# Mutating a nanobody against a Dokdonella acyl-CoA hydrolase

The nanobody covers a patch of the Dokdonella acyl-CoA hydrolase where strands bearing valine and isoleucine side chains lie beside loops and a short helical segment.

Target sequence: MRSEAAGTEARVVEIVFPHHCNHLGTLFGGQALAWMDKAAFLAASRFCGRTVVTARSDRIDFRRAVRLGEIVELVATVVGVGRSSMTVRVGLSSEATPGAPSALATSGEFVMVAVDQDGRAVAVDRAIGA

Starting nanobody: EVQLVESGGGLVQAGGSLRLSCAASGFTISTALITWYRQAPGKEREWVAAIFLDDLIYYADSVKGRFTISRDNSKNTVYLQMNSLKPEDTAVYYCNVIIYRRGFSKEEYWGQGTQVTVSS

This is the structural model for those sequences.
């Protein structure tokens, strides 16, 4: 059973289908980033209790190719908090063979900003570890 | 034991048709991701068509409108109907099967390939 820190993580599982891939069956980097952004949104929104928007992404590292038919797991973790912002570290890992541990394929950081219904930044009232 | 037996390749004139078959044993095709790949001499292997579940069917742009993937669950067989064939379709065609197991695990199997040669 997975032990979850109190709302600092989000996990998303996807199967890589042909439309996610180039003609050789390799996952597009842009598709990987779209999944990572979604995971960061879920982690940050859960953390602060508000909707969030992506302000930027940093340190995107494409470590290895991901293939058509692979199962990928994205893990997004809130690792820093500013006034209205949250730094979310996102890893995309694949489960390539039965029984093998997941291996990290892509990683990055996303800065997410809590917003109200008008799109204006609002304070994050929660700290890491609380 | 999973086994894949491809058939239906051969020599055909441009504009002609062929129907490739991938007969499977050891699993039920309705629950697997089945992808036809092809590899021409000197080129990397590329996907051509894929089917997953009843309604997730995909085609590469180069074959869309000319090729049709289908399956017959009663015969546990996947087909690739190839119409309006062109010389650039010449390749060895491979059936690839990915079976998803509990715990996010998968198994991948390849057939031995069947040659398709399209003459002008």
């Amino acid at each position: 059973m997975r032990s979850e820190a109190a709302g600092t993580e989000a996990r998303v599982v996807e199967i890589v289908f042909p439309h996610h891939c180039n003609h050789l069956g390799t996952l597009f980097g842009g598709q990987a980033l779209a999944w990572m952004d979604k995971a960061a949104f879920l982690a940050a929104s859960r953390f602060c209790g508000r909707t969030v928007v992506t302000a930027r992404s940093d340190r995107i590292d494409f470590r290895r190719a991901v293939r058509l038919g692979e199962i990928v797991e994205l893990v997004a973790t809130v690792v820093g908090v500013g006034r209205s912002s949250m730094t979310v570290r996102v890893g995309l890992s694949s489960e390539a063979t039965p029984g093998a541990p997941s291996a990290l394929a892509t990683s990055g950081e996303f800065v997410m900003v809590a917003v109200d219904q008008d799109g204006r930044a609002v304070a994050v009232d929660r700290a890491i570890g609380a | 034991e999973v086994q894949l037996v491809e058939s239906g390749g051969g020599l055909v004139q441009a504009g002609g048709s062929l129907r490739l078959s991938c007969a499977a044993s050891g699993f039920t095709i309705s629950t697997a991701l089945i992808t036809w790949y092809r590899q021409a001499p000197g080129k990397e292997r590329e996907w051509v068509a894929a089917i997953f579940l009843d309604d997730l069917i995909y085609y590469a742009d180069s074959v869309k409108g000319r090729f049709t993937i289908s399956r017959d669950n009663s015969k546990n067989t996947v087909y690739l109907q190839m119409n309006s064939l062109k010389p650039e379709d010449t390749a060895v065609y491979y059936c690839n099967v990915i079976i998803y197991r509990r715990g996010f695990s998968k198994e991948e199997y390849w057939g031995q390939g069947t040659q398709v040669t399209v003459s002008s």

Numbering runs sequentially along each chain rather than following an antibody scheme. The binder's framework Trp47 rests against target Pro18, His23 and Leu68, CDR2 covers target Phe17 through His19, and CDR3 lies across target Val13, Ile15 and Ile71. Every structure and outcome here reflects a model's prediction, not a laboratory measurement.

Each step mutates the working design, the best sequence so far.

## Step 1: L33Y, F52L and L56Y

This combination is predicted to bind far worse. Originally, binder Phe52 and Leu56 both meet target Phe17, and Phe52 also reaches Ile15, while Leu33 in CDR1 grazes target Leu68 and Gly69. The variant cannot be placed confidently, so its new contacts are unknown.

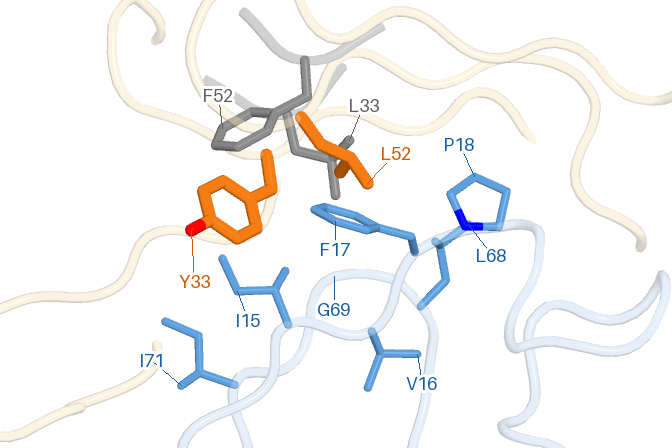
F52L and L33Y near target Ile15, Phe17 and Leu68, with old side chains gray, new ones orange and target residues blue. Here and below, any dashes link polar atoms that lie close in one sampled model; the text follows the consensus of the predictions, so the two can differ.

## Step 2: Y100L and S105L

The pair brings a large predicted loss. Binder Tyr100 lies against target Ile15, Gly69 and Ile71 and hydrogen-bonds to the Gly69 backbone, whereas binder Ser105 is peripheral. No reliable pose emerges, plausibly because leucine supplies neither tyrosine's broad ring nor its hydroxyl.

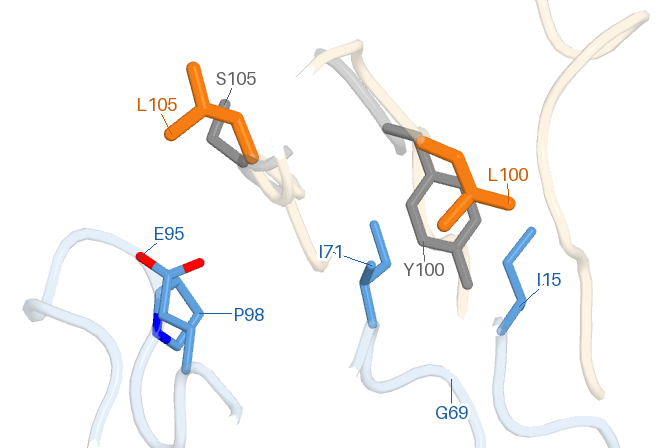
Y100L and S105L beside target Ile15, Gly69, Ile71 and Glu95.

## Step 3: F52W and Y100L

Predicted binding falls sharply. Tryptophan enlarges the binder ring facing target Ile15 and Phe17, and the complex becomes uncertain. Y100L is the common suspect in this step and the last, though it is not tested alone.

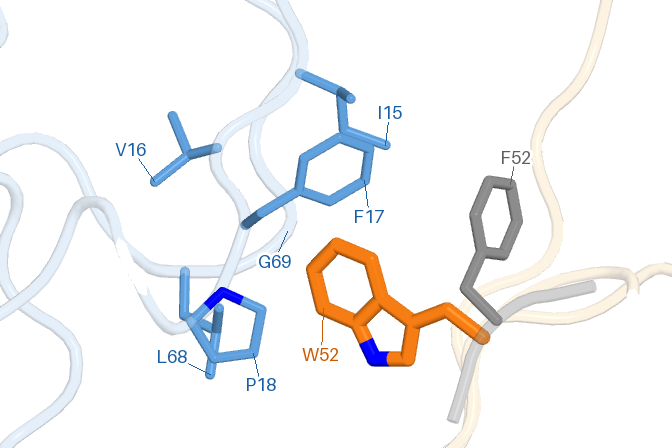
F52W near target Ile15, Phe17 and Pro18.

## Step 4: F52Y, R101L and F104L

These mutations give a predicted gain, and all three enter the working design. Binder Tyr52 keeps the contact with target Phe17 but no longer packs against Ile15. In CDR3, Leu104 covers target Val13 and Ile71 as phenylalanine did, so an aliphatic group appears sufficient on these nonpolar strand residues. Binder position 101 has no persistent contact before or after. The contacts do not explain the gain.

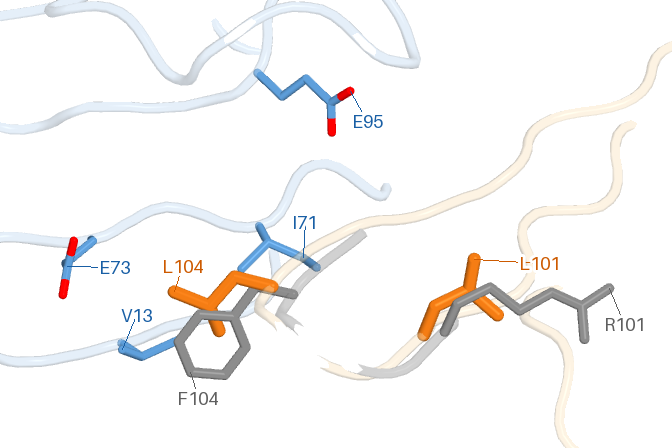
F104L and R101L with target Val13, Ile71, Glu73 and Glu95.

## Step 5: L33V, Y58R and Y100N

The variant is predicted to bind much worse than the new working design. It loses both binder Tyr58, which spans target Phe17, Pro18 and His19, and binder Tyr100. Replacing these rings with polar side chains may remove too much packing, but there is no dependable pose to inspect.

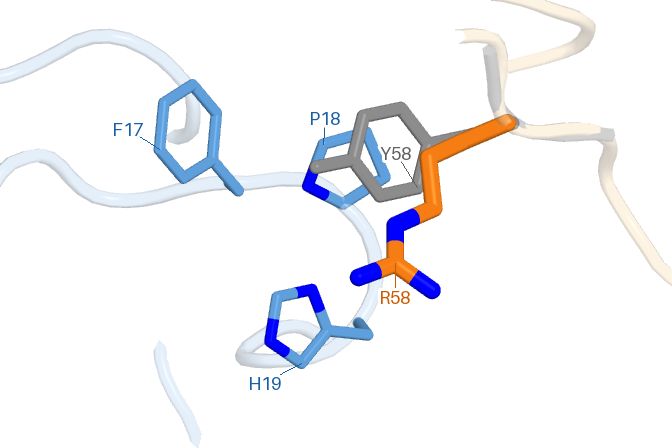
Y58R laid onto the earlier design's pose, beside target Phe17, Pro18 and His19.

## Step 6: A50Q and Y52F

A large predicted loss follows. Binder Ala50 only brushes target Pro18, and Y52F restores the starting residue beside target Phe17. The variant's placement is unresolved, but the longer, polar glutamine may not fit where a methyl group sat.

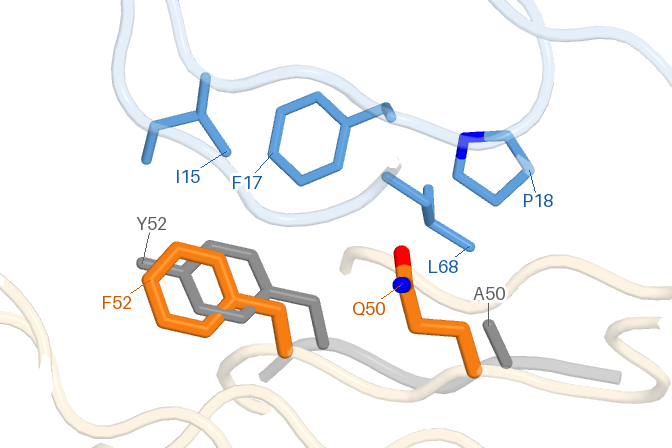
Y52F and A50Q near target Ile15, Phe17, Pro18 and Leu68.

## Step 7: Y52F and S105R

Predicted binding is about the same, so the working design stays. Either ring at binder position 52 meets target Phe17, and binder Arg105, like serine, only skims target Ile71 and Glu95. The tyrosine hydroxyl seems dispensable, which makes A50Q the likelier cause of the previous loss.

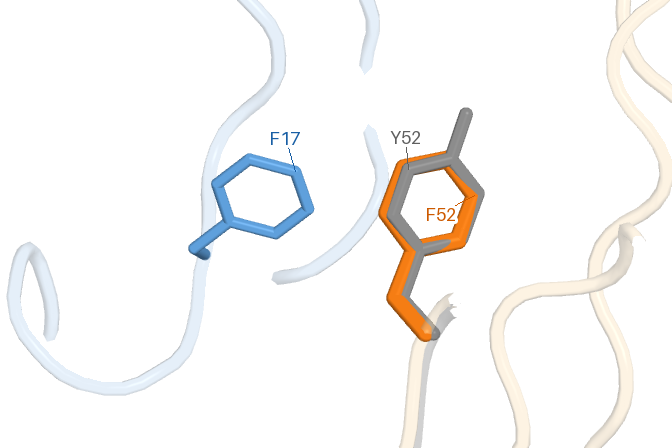
Y52F beside target Phe17.

## Step 8: Y58N and S105Y

Together these are predicted to bind far worse. Asparagine is probably too short to replace binder Tyr58 across target Phe17 through His19. A ring at binder position 105 could also interfere, and without a trustworthy pose both explanations remain open.

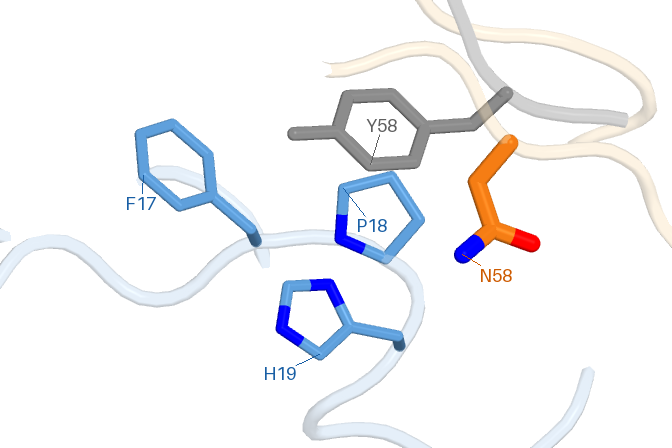
Y58N with target Phe17, Pro18 and His19.

## Step 9: L33T, Y58T and I98Q

The result is a steep predicted loss. Besides removing the binder's Tyr58 ring, the mutations put polar groups in place of its Leu33 and Ile98, both near target Gly69. Burying such groups without hydrogen-bond partners is costly, which may be why no convincing complex appears.

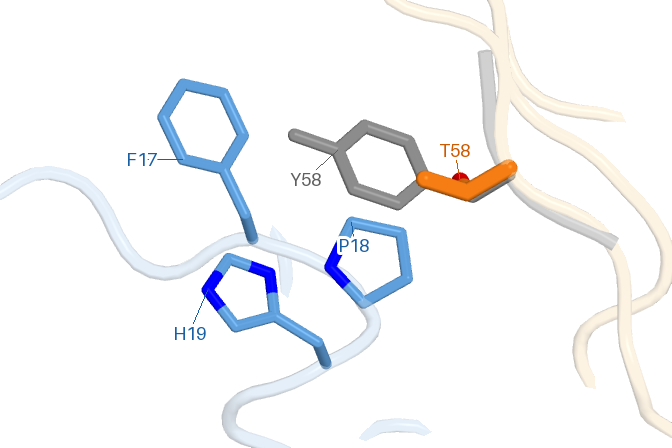
Y58T laid onto the earlier design's pose, near target Phe17, Pro18 and His19.

## Step 10: L33I and S105D

Modelled binding is much worse. Both original binder residues touch the target only lightly, and the variant has no clear placement, so contacts offer little explanation. Aspartate might be repelled by target Glu95, or isoleucine's branching might disturb CDR1.

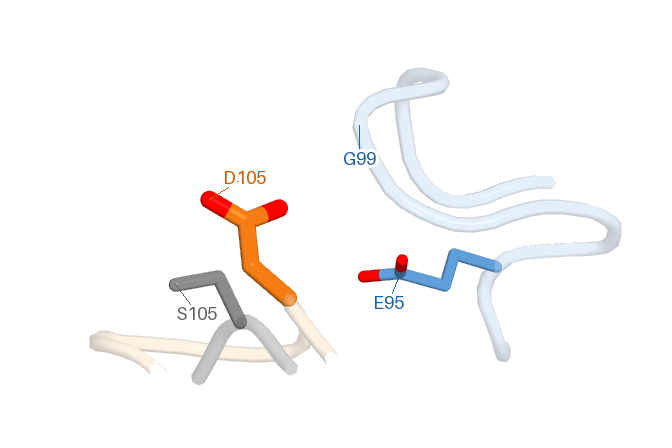
S105D near target Glu95 and Gly99.

## Step 11: Y58H and Y100D

This pair produces a large predicted loss. Histidine offers a smaller ring to target Pro18 and His19, while aspartate brings charge to the site facing nonpolar target Ile15 and Ile71. Either could account for the lack of a settled pose.

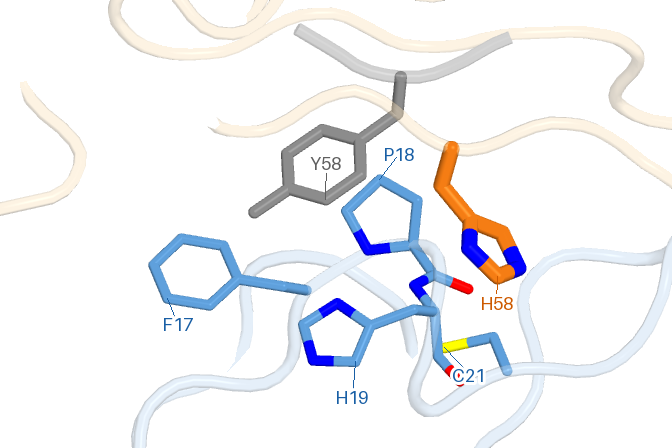
Y58H beside target Phe17, Pro18, His19 and Cys21.

## Step 12: Y52D and K106R

The variant is predicted to bind better and becomes the working design. Binder Lys106 contacted target Glu70. Arg106 keeps that contact, reaches target Pro98 and hydrogen-bonds to the backbone of Glu95 and Ala96. Its guanidinium group is well suited to donating hydrogen bonds to a loop's carbonyls.

Binder Asp52 still meets target Phe17, which gains a contact with binder Leu33 and loses its contact with binder Tyr58. Either mutation could contribute to the gain.

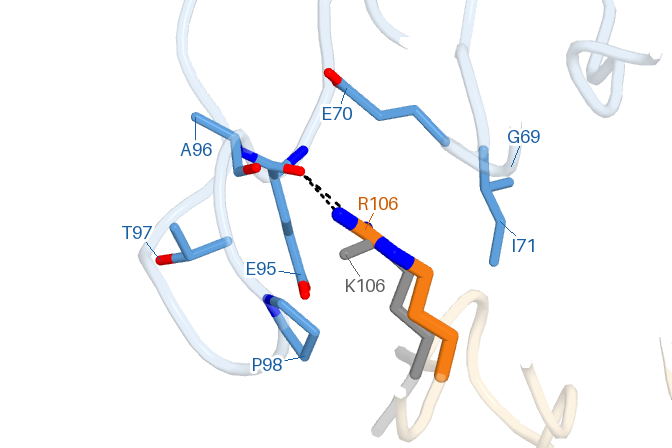
K106R with target Glu70, Glu95, Ala96 and Pro98.

## Step 13: D52Y and S105R

The prediction is essentially unchanged, and neither mutation is kept. With tyrosine back at binder position 52, target Phe17 trades binder Leu33 for Tyr58 again, while binder Arg105 stays marginal. Since this reversal costs little, K106R is the more likely source of the preceding gain.

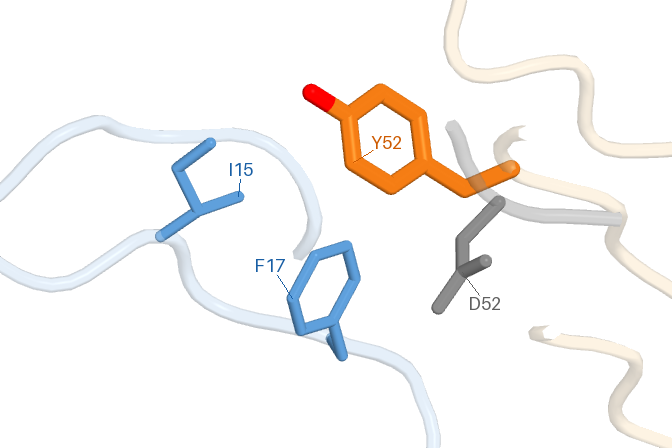
D52Y near target Ile15 and Phe17.

## Step 14: Y58L and Y100L

The double mutant is expected to bind far worse. In the working design, Tyr58 covers target Pro18 and His19, and Tyr100 covers target Ile15 and Ile71 while bonding to the Gly69 backbone. The leucines yield no reliable complex, suggesting that hydrophobicity alone is insufficient at one or both sites.

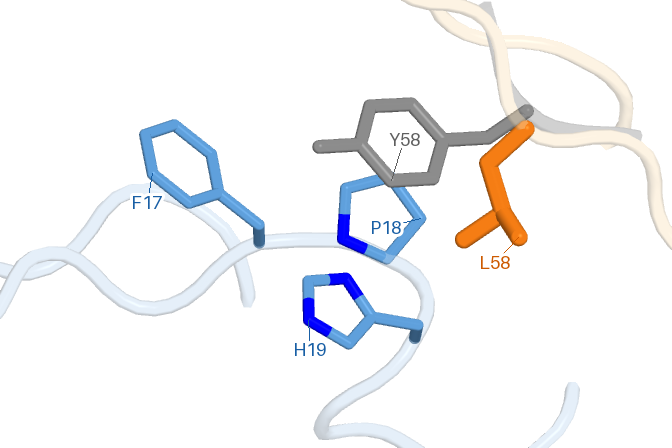
Y58L laid onto the earlier design's pose, with target Phe17, Pro18 and His19.

## Step 15: L104F, R106H and E108S

These CDR3 mutations cause a large predicted loss. Binder Phe104 was accommodated at the start, and binder Glu108 only grazes target Pro98. Suspicion therefore falls on histidine, probably too short to reproduce arginine's bonds to the target's Glu95 and Ala96 backbone, although the uncertain pose cannot confirm this.

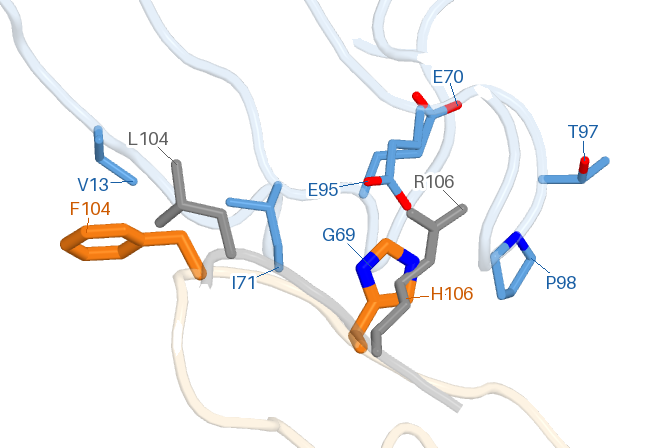
R106H and L104F laid onto the earlier design's pose, near target Val13, Glu70, Ile71, Glu95 and Pro98.

## Step 16: Y58R and S105Q

Predicted binding drops heavily. Binder Arg58 still meets target Pro18 and His19, and binder Gln105 brushes target Ile71 as serine did, but binder Leu104 loses its packing against Ile71. Arginine may be a poor substitute for the ring despite touching the same residues, or glutamine may shift its CDR3 neighbor.

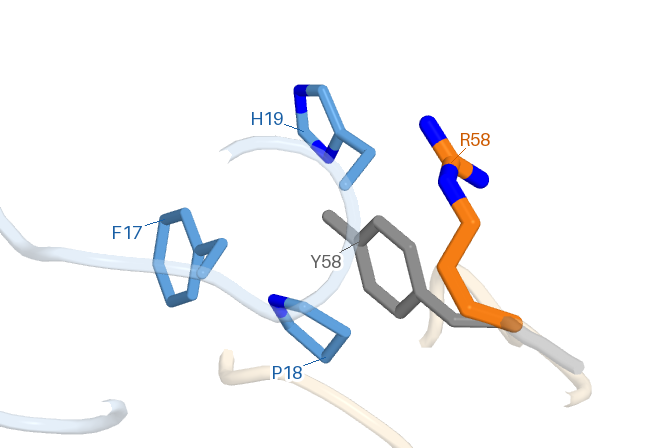
Y58R beside target Phe17, Pro18 and His19.

## The resulting design

The best design is the one from step 12. It carries F52D, R101L, F104L and K106R relative to the start and is predicted to bind far better, with a confidently modelled interface.

Final nanobody: EVQLVESGGGLVQAGGSLRLSCAASGFTISTALITWYRQAPGKEREWVAAIDLDDLIYYADSVKGRFTISRDNSKNTVYLQMNSLKPEDTAVYYCNVIIYLRGLSREEYWGQGTQVTVSS

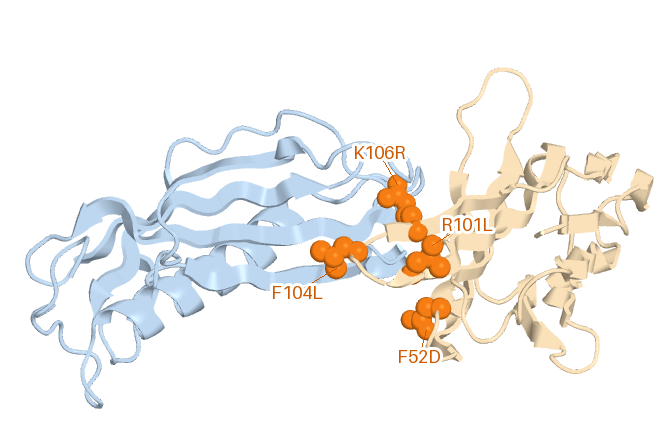
The whole final complex, with the target pale blue, the binder pale orange and side chains that differ from the start as orange spheres.

## What this target wants from a binder

The predictions favor tyrosine at binder position 58, over target Pro18 and His19, and at 100, where it combines nonpolar packing with a hydrogen bond to target Gly69. Every variant replacing either fares far worse, though always alongside other mutations. They also favor a hydrophobic residue such as leucine at 104, over target Val13 and Ile71, and arginine at 106 to reach the backbone of the target's Glu95 loop.

The binder's framework supports the interface through Glu44, Glu46 and Trp47, the last hydrogen-bonding to the backbone of target Asn22 and His23. Alternatives there are untested. Binder position 52 is more permissive, accepting phenylalanine, tyrosine or aspartate against target Phe17.

More tentatively, the predictions favor keeping binder Ala50 small and retaining Leu33 and Ile98. Binder position 105 tolerates arginine without evident benefit, while its other replacements appear only in variants with large predicted losses. Above all, the predictions argue against trading the binder's Tyr58 or Tyr100 for smaller or charged side chains.